Designing a minibinder against a Desulfonatronum GTD-binding domain protein

A helical surface that mixes oily and polar side chains poses a chemical problem: a binder must cover the phenylalanine, leucine and valine without stranding the neighbouring glutamines and charged groups away from water. The target here, a GTD-binding domain-containing protein from Desulfonatronum, presents such a site.

Target sequence: MNHQEQENAESRSESEAIAALEVEIQEFAAQKQACAARVKELMFSEDTAAGIVHAKEIFMLQQDKLRLQVEMDCRRNKINRIRKFGLANELQNSPPQPDHP

Starting binder, 92 residues: GSGIKVLRKEIEFKDEFGNKISIYASLEYDPKKGKIEELMISAPSYNMPQFEIYIPEDFEKEFKEAIEKNNIPKEVKEKLEKILEEFLKFIQ

The two are predicted to dock like this:
Amino acid sequence: MNHQEQENAESRSESEAIAALEVEIQEFAAQKQACAARVKELMFSEDTAAGIVHAKEIFMLQQDKLRLQVEMDCRRNKINRIRKFGLANELQNSPPQPDHP
Amino acid sequence: GSGIKVLRKEIEFKDEFGNKISIYASLEYDPKKGKIEELMISAPSYNMPQFEIYIPEDFEKEFKEAIEKNNIPKEVKEKLEKILEEFLKFIQ
């Protein structure tokens, strides 16, 4: 394999890794949007004078929104590290992902 | 009358390292009982307890203990204390 073929393979591999991370970000963003939409529905259905409140469910959805934003930010940071330092550096320096079913 | 009172607060800021910190807090208060039914705080970047508090003096003690137990950074602690002041004013 010549030098040009090696560089092309590495560049394609980086593009595929970044694309996969971008797909994950989009999936998290859709989930975050669904949480936000559900919070809106719950808030519109509240009637505090009648004692109809959804404080616990809204709190849990807001926690989910914040957690999903952390997951998105984590992937964005990983993309930035790959673009700046390359895929090989990122794979060598990344901590192992936990694997708990 | 007067039903359940709910106050909700969401804060975003960047810490000294540039990390985005988000805090969501929710207070549920029943003015007929003079009682906080639930106080819930979440900051996913930090381990924050969910807790229930009776009447303001217990509330302040439990809040301070939770902050110390979880080693909350100074910047986050200051934001949480500000939220607490707002909530206590709201139910006075």
């Amino acid at each position: 394999m010549n030098h040009q073929e090696q560089e092309n393979a590495e560049s394609r591999s980086e593009s595929e890794a970044i694309a996969a991370l971008e797909v994950e970000i989009q999936e998290f963003a859709a989930q975050k949007q669904a949480c936000a939409a559900r919070v809106k529905e719950l808030m519109f259905s509240e009637d505090t004078a009648a004692g109809i409140v959804h404080a616990k469910e809204i709190f849990m959805l807001q926690q989910d929104k914040l957690r999903l934003q952390v997951e998105m930010d984590c992937r964005r940071n990983k993309i930035n590290r790959i673009r700046k330092f390359g895929l090989a550096n990122e794979l060598q320096n990344s901590p192992p992902q936990p694997d708990h079913p | 009358g007067s039903g359940i009172k709910v106050l909700r607060k969401e804060i975003e800021f960047k810490d000294e390292f540039g990390n985005k910190i988000s805090i969501y807090a929710s207070l549920e208060y029943d003015p007929k009982k003079g009682k906080i039914e639930e106080l819930m705080i979440s900051a996913p970047s930090y381990n924050m307890p969910q807790f229930e508090i009776y009447i303001p003096e217990d509330f302040e003690k439990e809040f301070k203990e939770a902050i110390e137990k979880n080693n909350i950074p100074k910047e986050v602690k200051e934001k949480l204390e500000k939220i607490l002041e707002e909530f206590l004013k709201f139910i006075q």

All structures and binding effects here are computed, not measured. The binder lays a beta sheet against the site. Each candidate carries mutations chosen by a script and is compared with the parent sequence, the best design up to that point. Target residues are identified as such; all others belong to the binder.

1. How does S26->Y with Q50->V rate as a change to binding? Prediction: most likely very harmful. S26, on strand 2, only grazes target A55 and F59, and loop residue Q50 has no lasting contact. The candidate cannot be placed reliably on the target, so its new contacts are unknown. Tyrosine may be too large for the serine's space, but the two mutations cannot be judged separately.

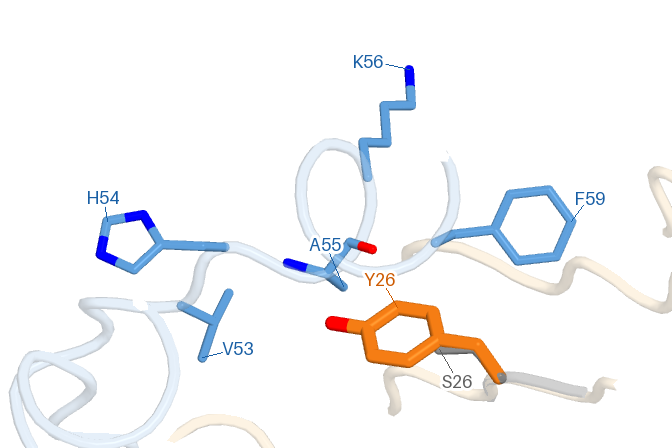
S26->Y overlaid on the parent's pose near target V53, A55 and F59, with the old side chain gray, the new one orange and target residues blue. Only one of the repeated predictions is pictured each time, with dashes for its possible hydrogen bonds; the text counts only contacts that most of the models share.

2. Is the candidate with I4->A, E10->D, Y24->R and P44->V a better binder than the parent sequence? Prediction: no, a far poorer one. In the parent, I4 rests on target V53, Y24 on target F59 and Q62, and P44 on target L66, which E10 only brushes. No dependable binding mode emerges. Putting a charge in place of the ring beside the target's phenylalanine is one plausible cause among several.

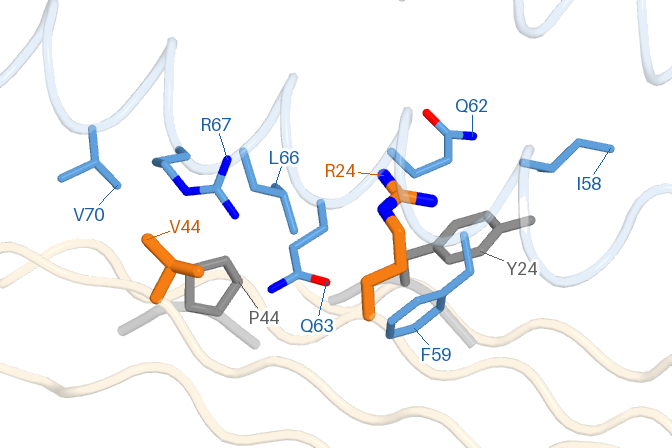
Y24->R and P44->V beside target F59, Q62, Q63 and L66.

3. Would one anticipate weaker binding from E10->V with S42->G? Prediction: yes, weaker binding is anticipated. E10, on strand 1, hardly reaches target L66, whereas S42, on strand 3, sits against target F59 and hydrogen-bonds to target Q63. The candidate's placement is uncertain. Glycine has no side chain and tends to destabilize strands, which could contribute.

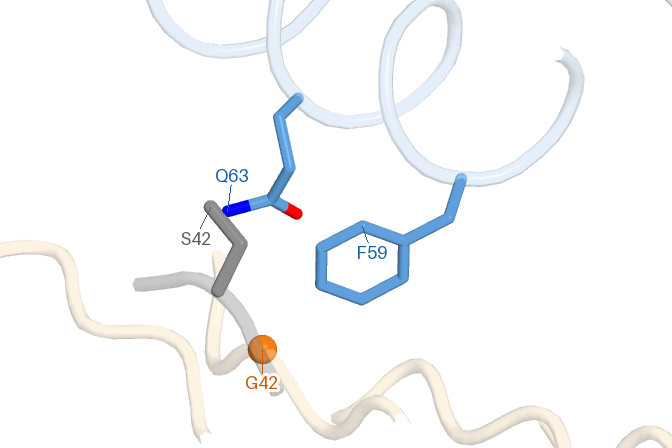
S42->G with target F59 and Q63.

4. Is V6->N with Y24->S a gain or a loss for binding? Prediction: seemingly a large loss. V6, on strand 1, covers target V53, and Y24, on strand 2, covers target F59 and Q62. No convincing complex is found for the candidate. Both mutations exchange nonpolar surface for a short polar group, which probably suits the target's oily patches poorly.

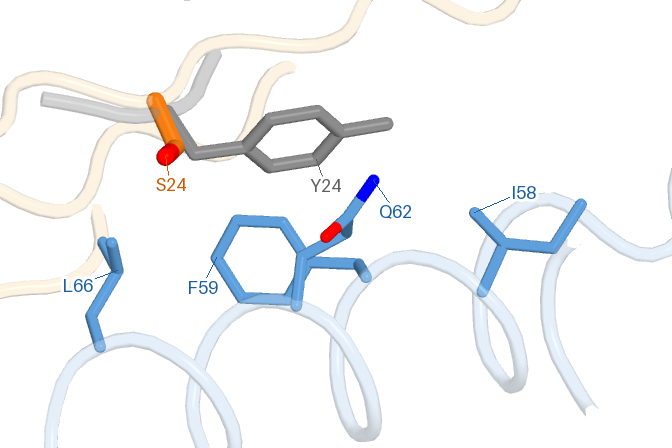
Y24->S overlaid on the parent's pose, with target I58, F59, Q62 and L66.

5. Assume V6->A and E38->A are introduced. Does binding drop? Prediction: yes, it drops sharply. V6 leans on target V53, while E38, on strand 3, just reaches target K56. The new contacts are unresolved. Alanine would shorten the first side chain and remove the second's negative charge near a lysine, and either might matter.

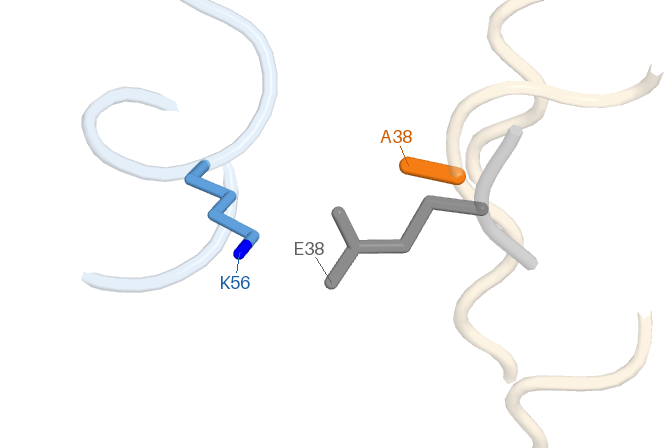
E38->A overlaid on the parent's pose, next to target K56.

6. Claim: R8->W, E28->I, I41->R and P44->M together make a better binder. Agree or disagree? Prediction: disagree; it binds far worse. R8, on strand 1, lies along target M43 and forms a salt bridge with target E46. P44 meets target L66, while E28 and I41 make only glancing contact. The candidate finds no settled position. Tryptophan cannot keep the salt bridge, though any of the four mutations could be responsible.

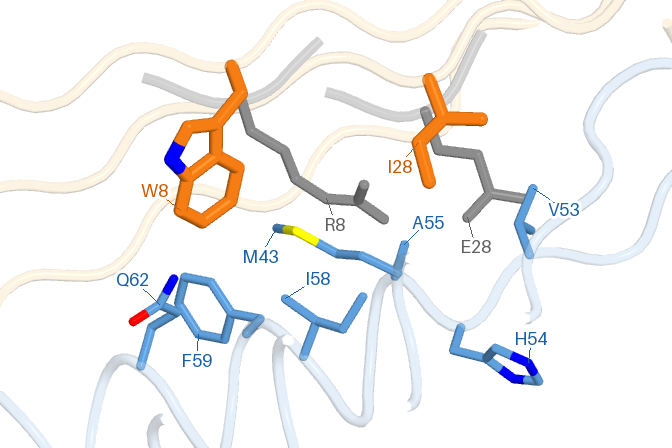
R8->W and E28->I overlaid on the parent's pose, near target M43, V53, A55 and I58.

7. How does Y24->D with E38->D rate? Prediction: strongly harmful, most likely. The parent's ring against target F59 and Q62 becomes a short acid, and the acid near target K56 loses some reach. There is no trustworthy complex to inspect, but burying a carboxylate beside phenylalanine is generally costly and may explain part of the result.

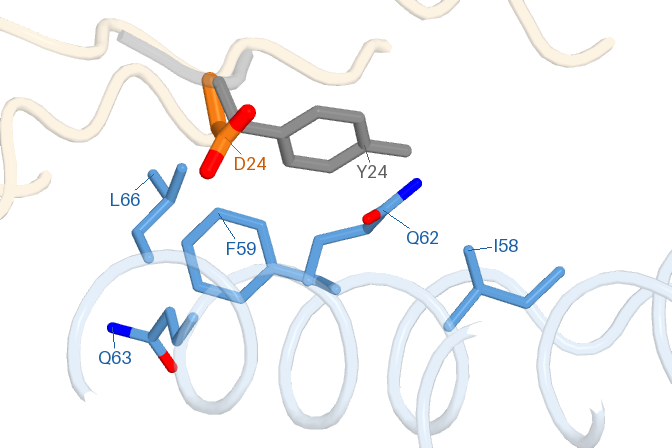
Y24->D overlaid on the parent's pose, among target F59, Q62, Q63 and L66.

8. Does M40->W alone give a better binder? Prediction: no, a much poorer one. M40, on strand 3, nestles among target A55, K56 and F59, and with tryptophan the binder no longer docks convincingly. Because this mutation stands alone, the loss belongs to it. Flexible methionine probably fits a space that a rigid double ring cannot.

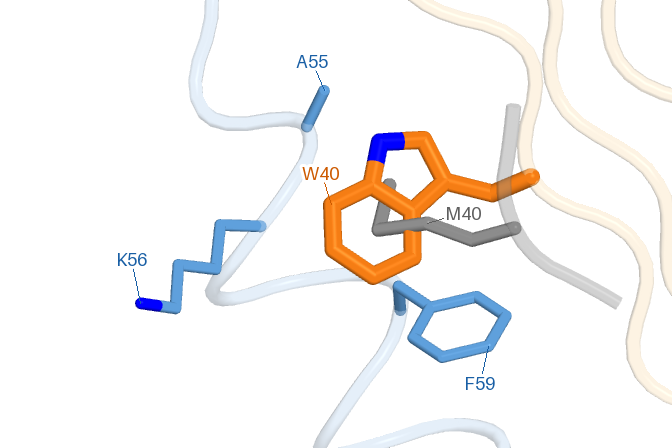
M40->W with target A55, K56 and F59.

9. Should one expect R8->H with P44->Y to bind less well? Prediction: yes, much weaker binding is expected. R8 pairs with target E46 and P44 touches target L66; where their replacements lie is unclear. Histidine is shorter than arginine and mostly uncharged, so the salt bridge is unlikely to survive. The added ring on strand 3 may also interfere.

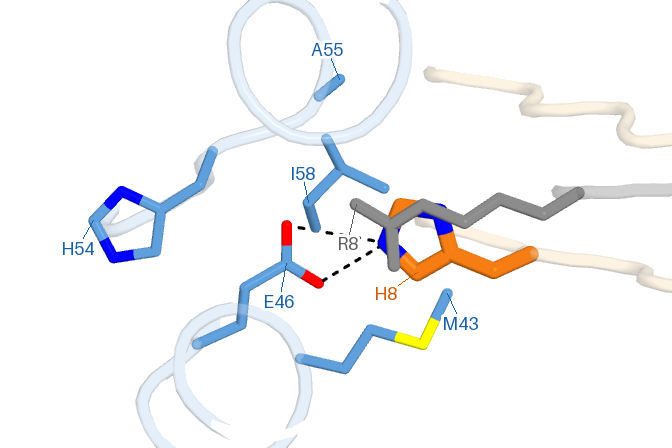
R8->H near target M43, E46 and I58.

10. Is E28->D a gain or a loss? Prediction: seemingly a loss. E28, on strand 2, only skims target V53 and A55. Aspartate keeps the charge and is one carbon shorter, yet the candidate has no reliable bound position. These faint contacts do not explain the result.

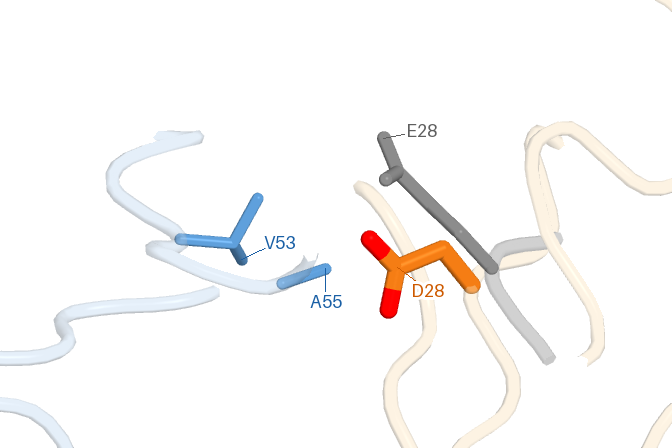
E28->D beside target V53 and A55.

11. Suppose I4->T and R8->Y are introduced. Does binding fall? Prediction: yes, steeply. Loop residue I4 touches target V53 and shares a backbone hydrogen bond with target T48, while R8 engages target M43 and E46. The new arrangement is undetermined. Threonine could in principle keep a backbone bond, but tyrosine cannot supply a positive charge, making position 8 the likelier cause.

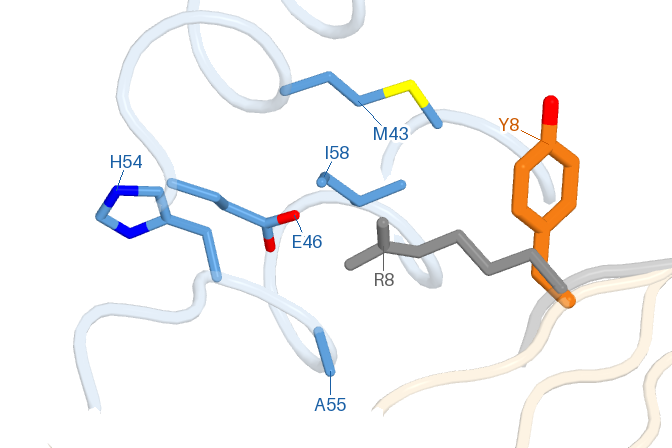
R8->Y overlaid on the parent's pose, near target M43, E46 and I58.

12. Claim: K20->R improves on the parent sequence. Agree or disagree? Prediction: agree, it binds better. K20, on strand 2, lies against target Q69 and forms a salt bridge with target D73, and arginine keeps both interactions. Since the partners are unchanged, the reason is uncertain; arginine's broad guanidinium group may meet the carboxylate more favorably. R20 is carried forward.

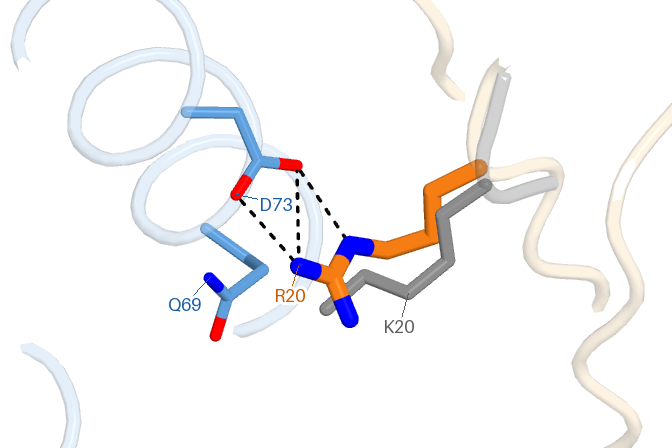
K20->R with target Q69 and D73.

13. How does S22->A with S42->E rate? Prediction: most likely very harmful. S22, on strand 2, touches target L66, and S42 lies against target F59 and Q63. The candidate yields no credible complex. A long acid may fit badly beside the phenylalanine, although a contribution from A22 cannot be excluded.

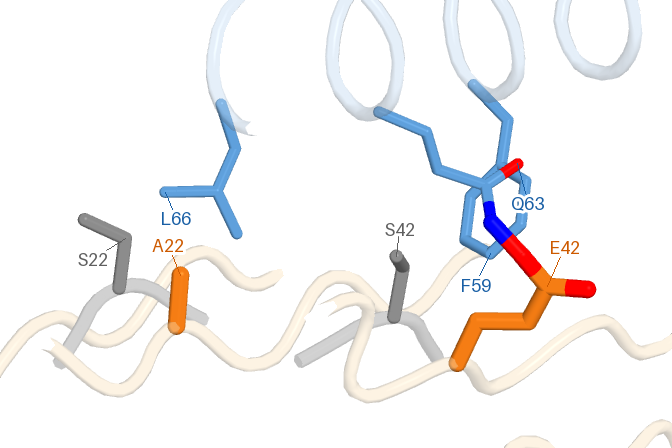
S42->E and S22->A with target F59, Q63 and L66.

14. Is the version with I4->K and I41->V a better binder? Prediction: yes, it is the better one. K4 retains the backbone hydrogen bond with target T48 and rests on target G51 instead of target V53. On strand 3, V41 grazes target F59 as isoleucine does. These modest shifts do not reveal which mutation helps. Both join the parent sequence.

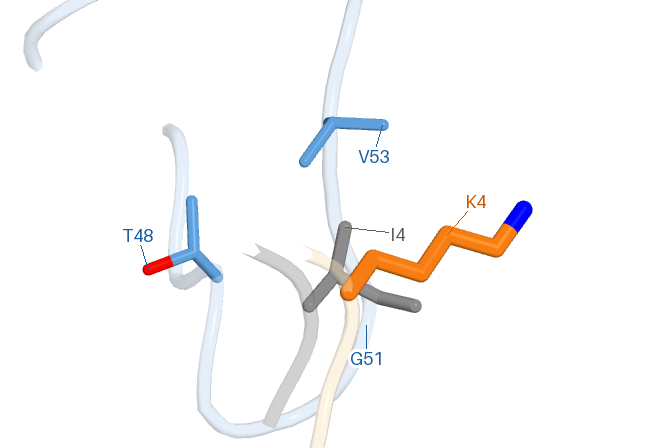
I4->K beside target T48, G51 and V53.

15. Would one anticipate weaker binding from Y24->M with E52->N? Prediction: yes, far weaker. M24 keeps the tyrosine's contacts with target F59 and Q62 and adds target Q63 and L66. On strand 4, E52 hydrogen-bonds to target Q63, but N52 has no stable partner. Elsewhere, R8 gains contact with target I58 and S26 with target F59, while E38 loses a salt bridge to target K56. Touching more residues is no guarantee: the missing ring or polar links may outweigh the additions.

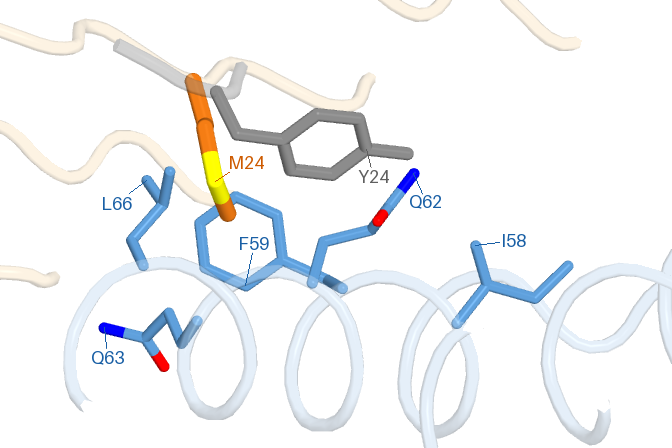
Y24->M among target F59, Q62, Q63 and L66.

16. Is M40->L with S42->K a gain or a loss? Prediction: seemingly a heavy loss. Both parent residues press on target F59 from strand 3, and the candidate cannot be positioned with any certainty. Branched leucine may fit less well than methionine, or lysine may crowd the space beside target Q63.

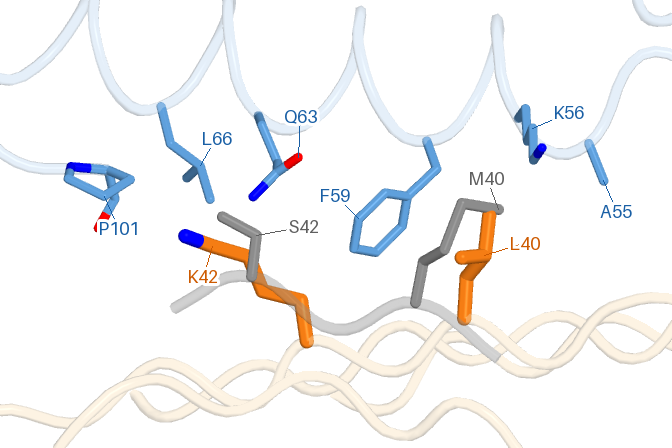
S42->K and M40->L near target A55, K56, F59 and Q63.

17. Assume P44->K and Y46->P are introduced. Does binding drop? Prediction: no, it rises. K44 keeps the proline's contacts with target L66 and R67 and adds target Q63. In the following loop, Y46 touches target C74, whereas P46 also reaches target V70. Elsewhere, V6 meets target A55, R20 settles against target D73 and Y54 hydrogen-bonds to target Q63, while K4 loses its backbone bond to target T48. Lysine's reach or a stiffer loop may help seat the sheet. Both mutations are kept.

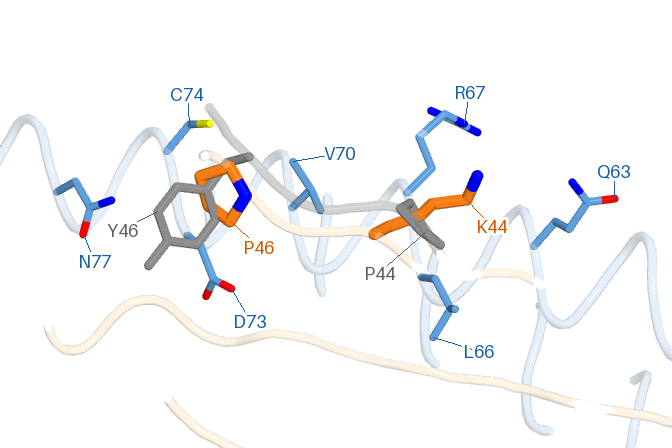
P44->K and Y46->P along target Q63, L66, R67, V70 and C74.

18. Claim: S22->L, S42->A, N47->S and Q50->P together improve binding. Agree or disagree? Prediction: agree, the candidate binds better. S22 touches target L66, and L22 extends to target Q69 as well. S42 in this parent rests on target F59, while A42 also meets target Q63. Loop positions 47 and 50 have no persistent contact before or after. N19 gains a hydrogen bond to target N77, and Y54 contacts target M60. Better nonpolar coverage of the helix is a plausible reason, though no mutation is isolated. All four are kept.

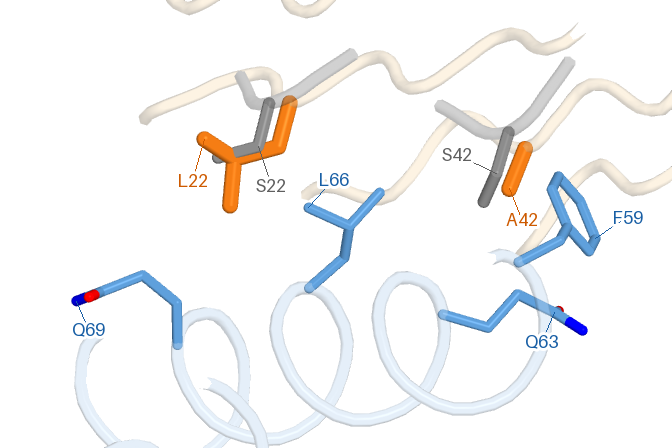
S42->A and S22->L with target F59, Q63, L66 and Q69.

Candidate 18 is the best design overall and is predicted to bind far better than the start, with a confidently modelled interface. It carries I4->K, K20->R, S22->L, I41->V, S42->A, P44->K, Y46->P, N47->S and Q50->P.

Final sequence: GSGKKVLRKEIEFKDEFGNRILIYASLEYDPKKGKIEELMVAAKSPSMPPFEIYIPEDFEKEFKEAIEKNNIPKEVKEKLEKILEEFLKFIQ

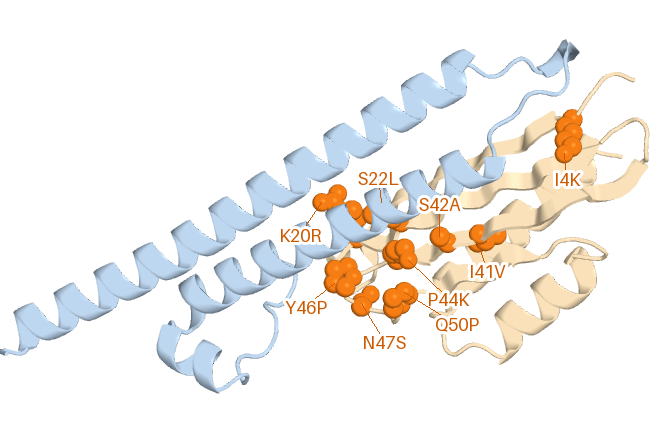
The final complex, with the target pale blue, the binder pale orange and side chains that differ from the start as orange spheres.

The predictions favor a closely fitted core around target F59: an aromatic ring at binder position 24, flexible methionine at 40 and a small side chain such as alanine at 42, with Y54 alongside. Further along the helix, they favor leucine at 22 and lysine's long chain at 44 over target L66, and proline at 46 against target V70 and C74. At the other end, nonpolar V6 covers target V53 and A55.

Around this core, the favored design pairs opposite charges: R8 with target E46, E38 with target K56 and R20 with target D73. Single mutations support arginine over lysine at 20 and argue against tryptophan at 40 and aspartate at 28. With less certainty, since the mutations come in groups, the predictions also discourage replacing V6, R8, Y24 or E52, placing a large ring at 26, and putting glycine or a charge at 42.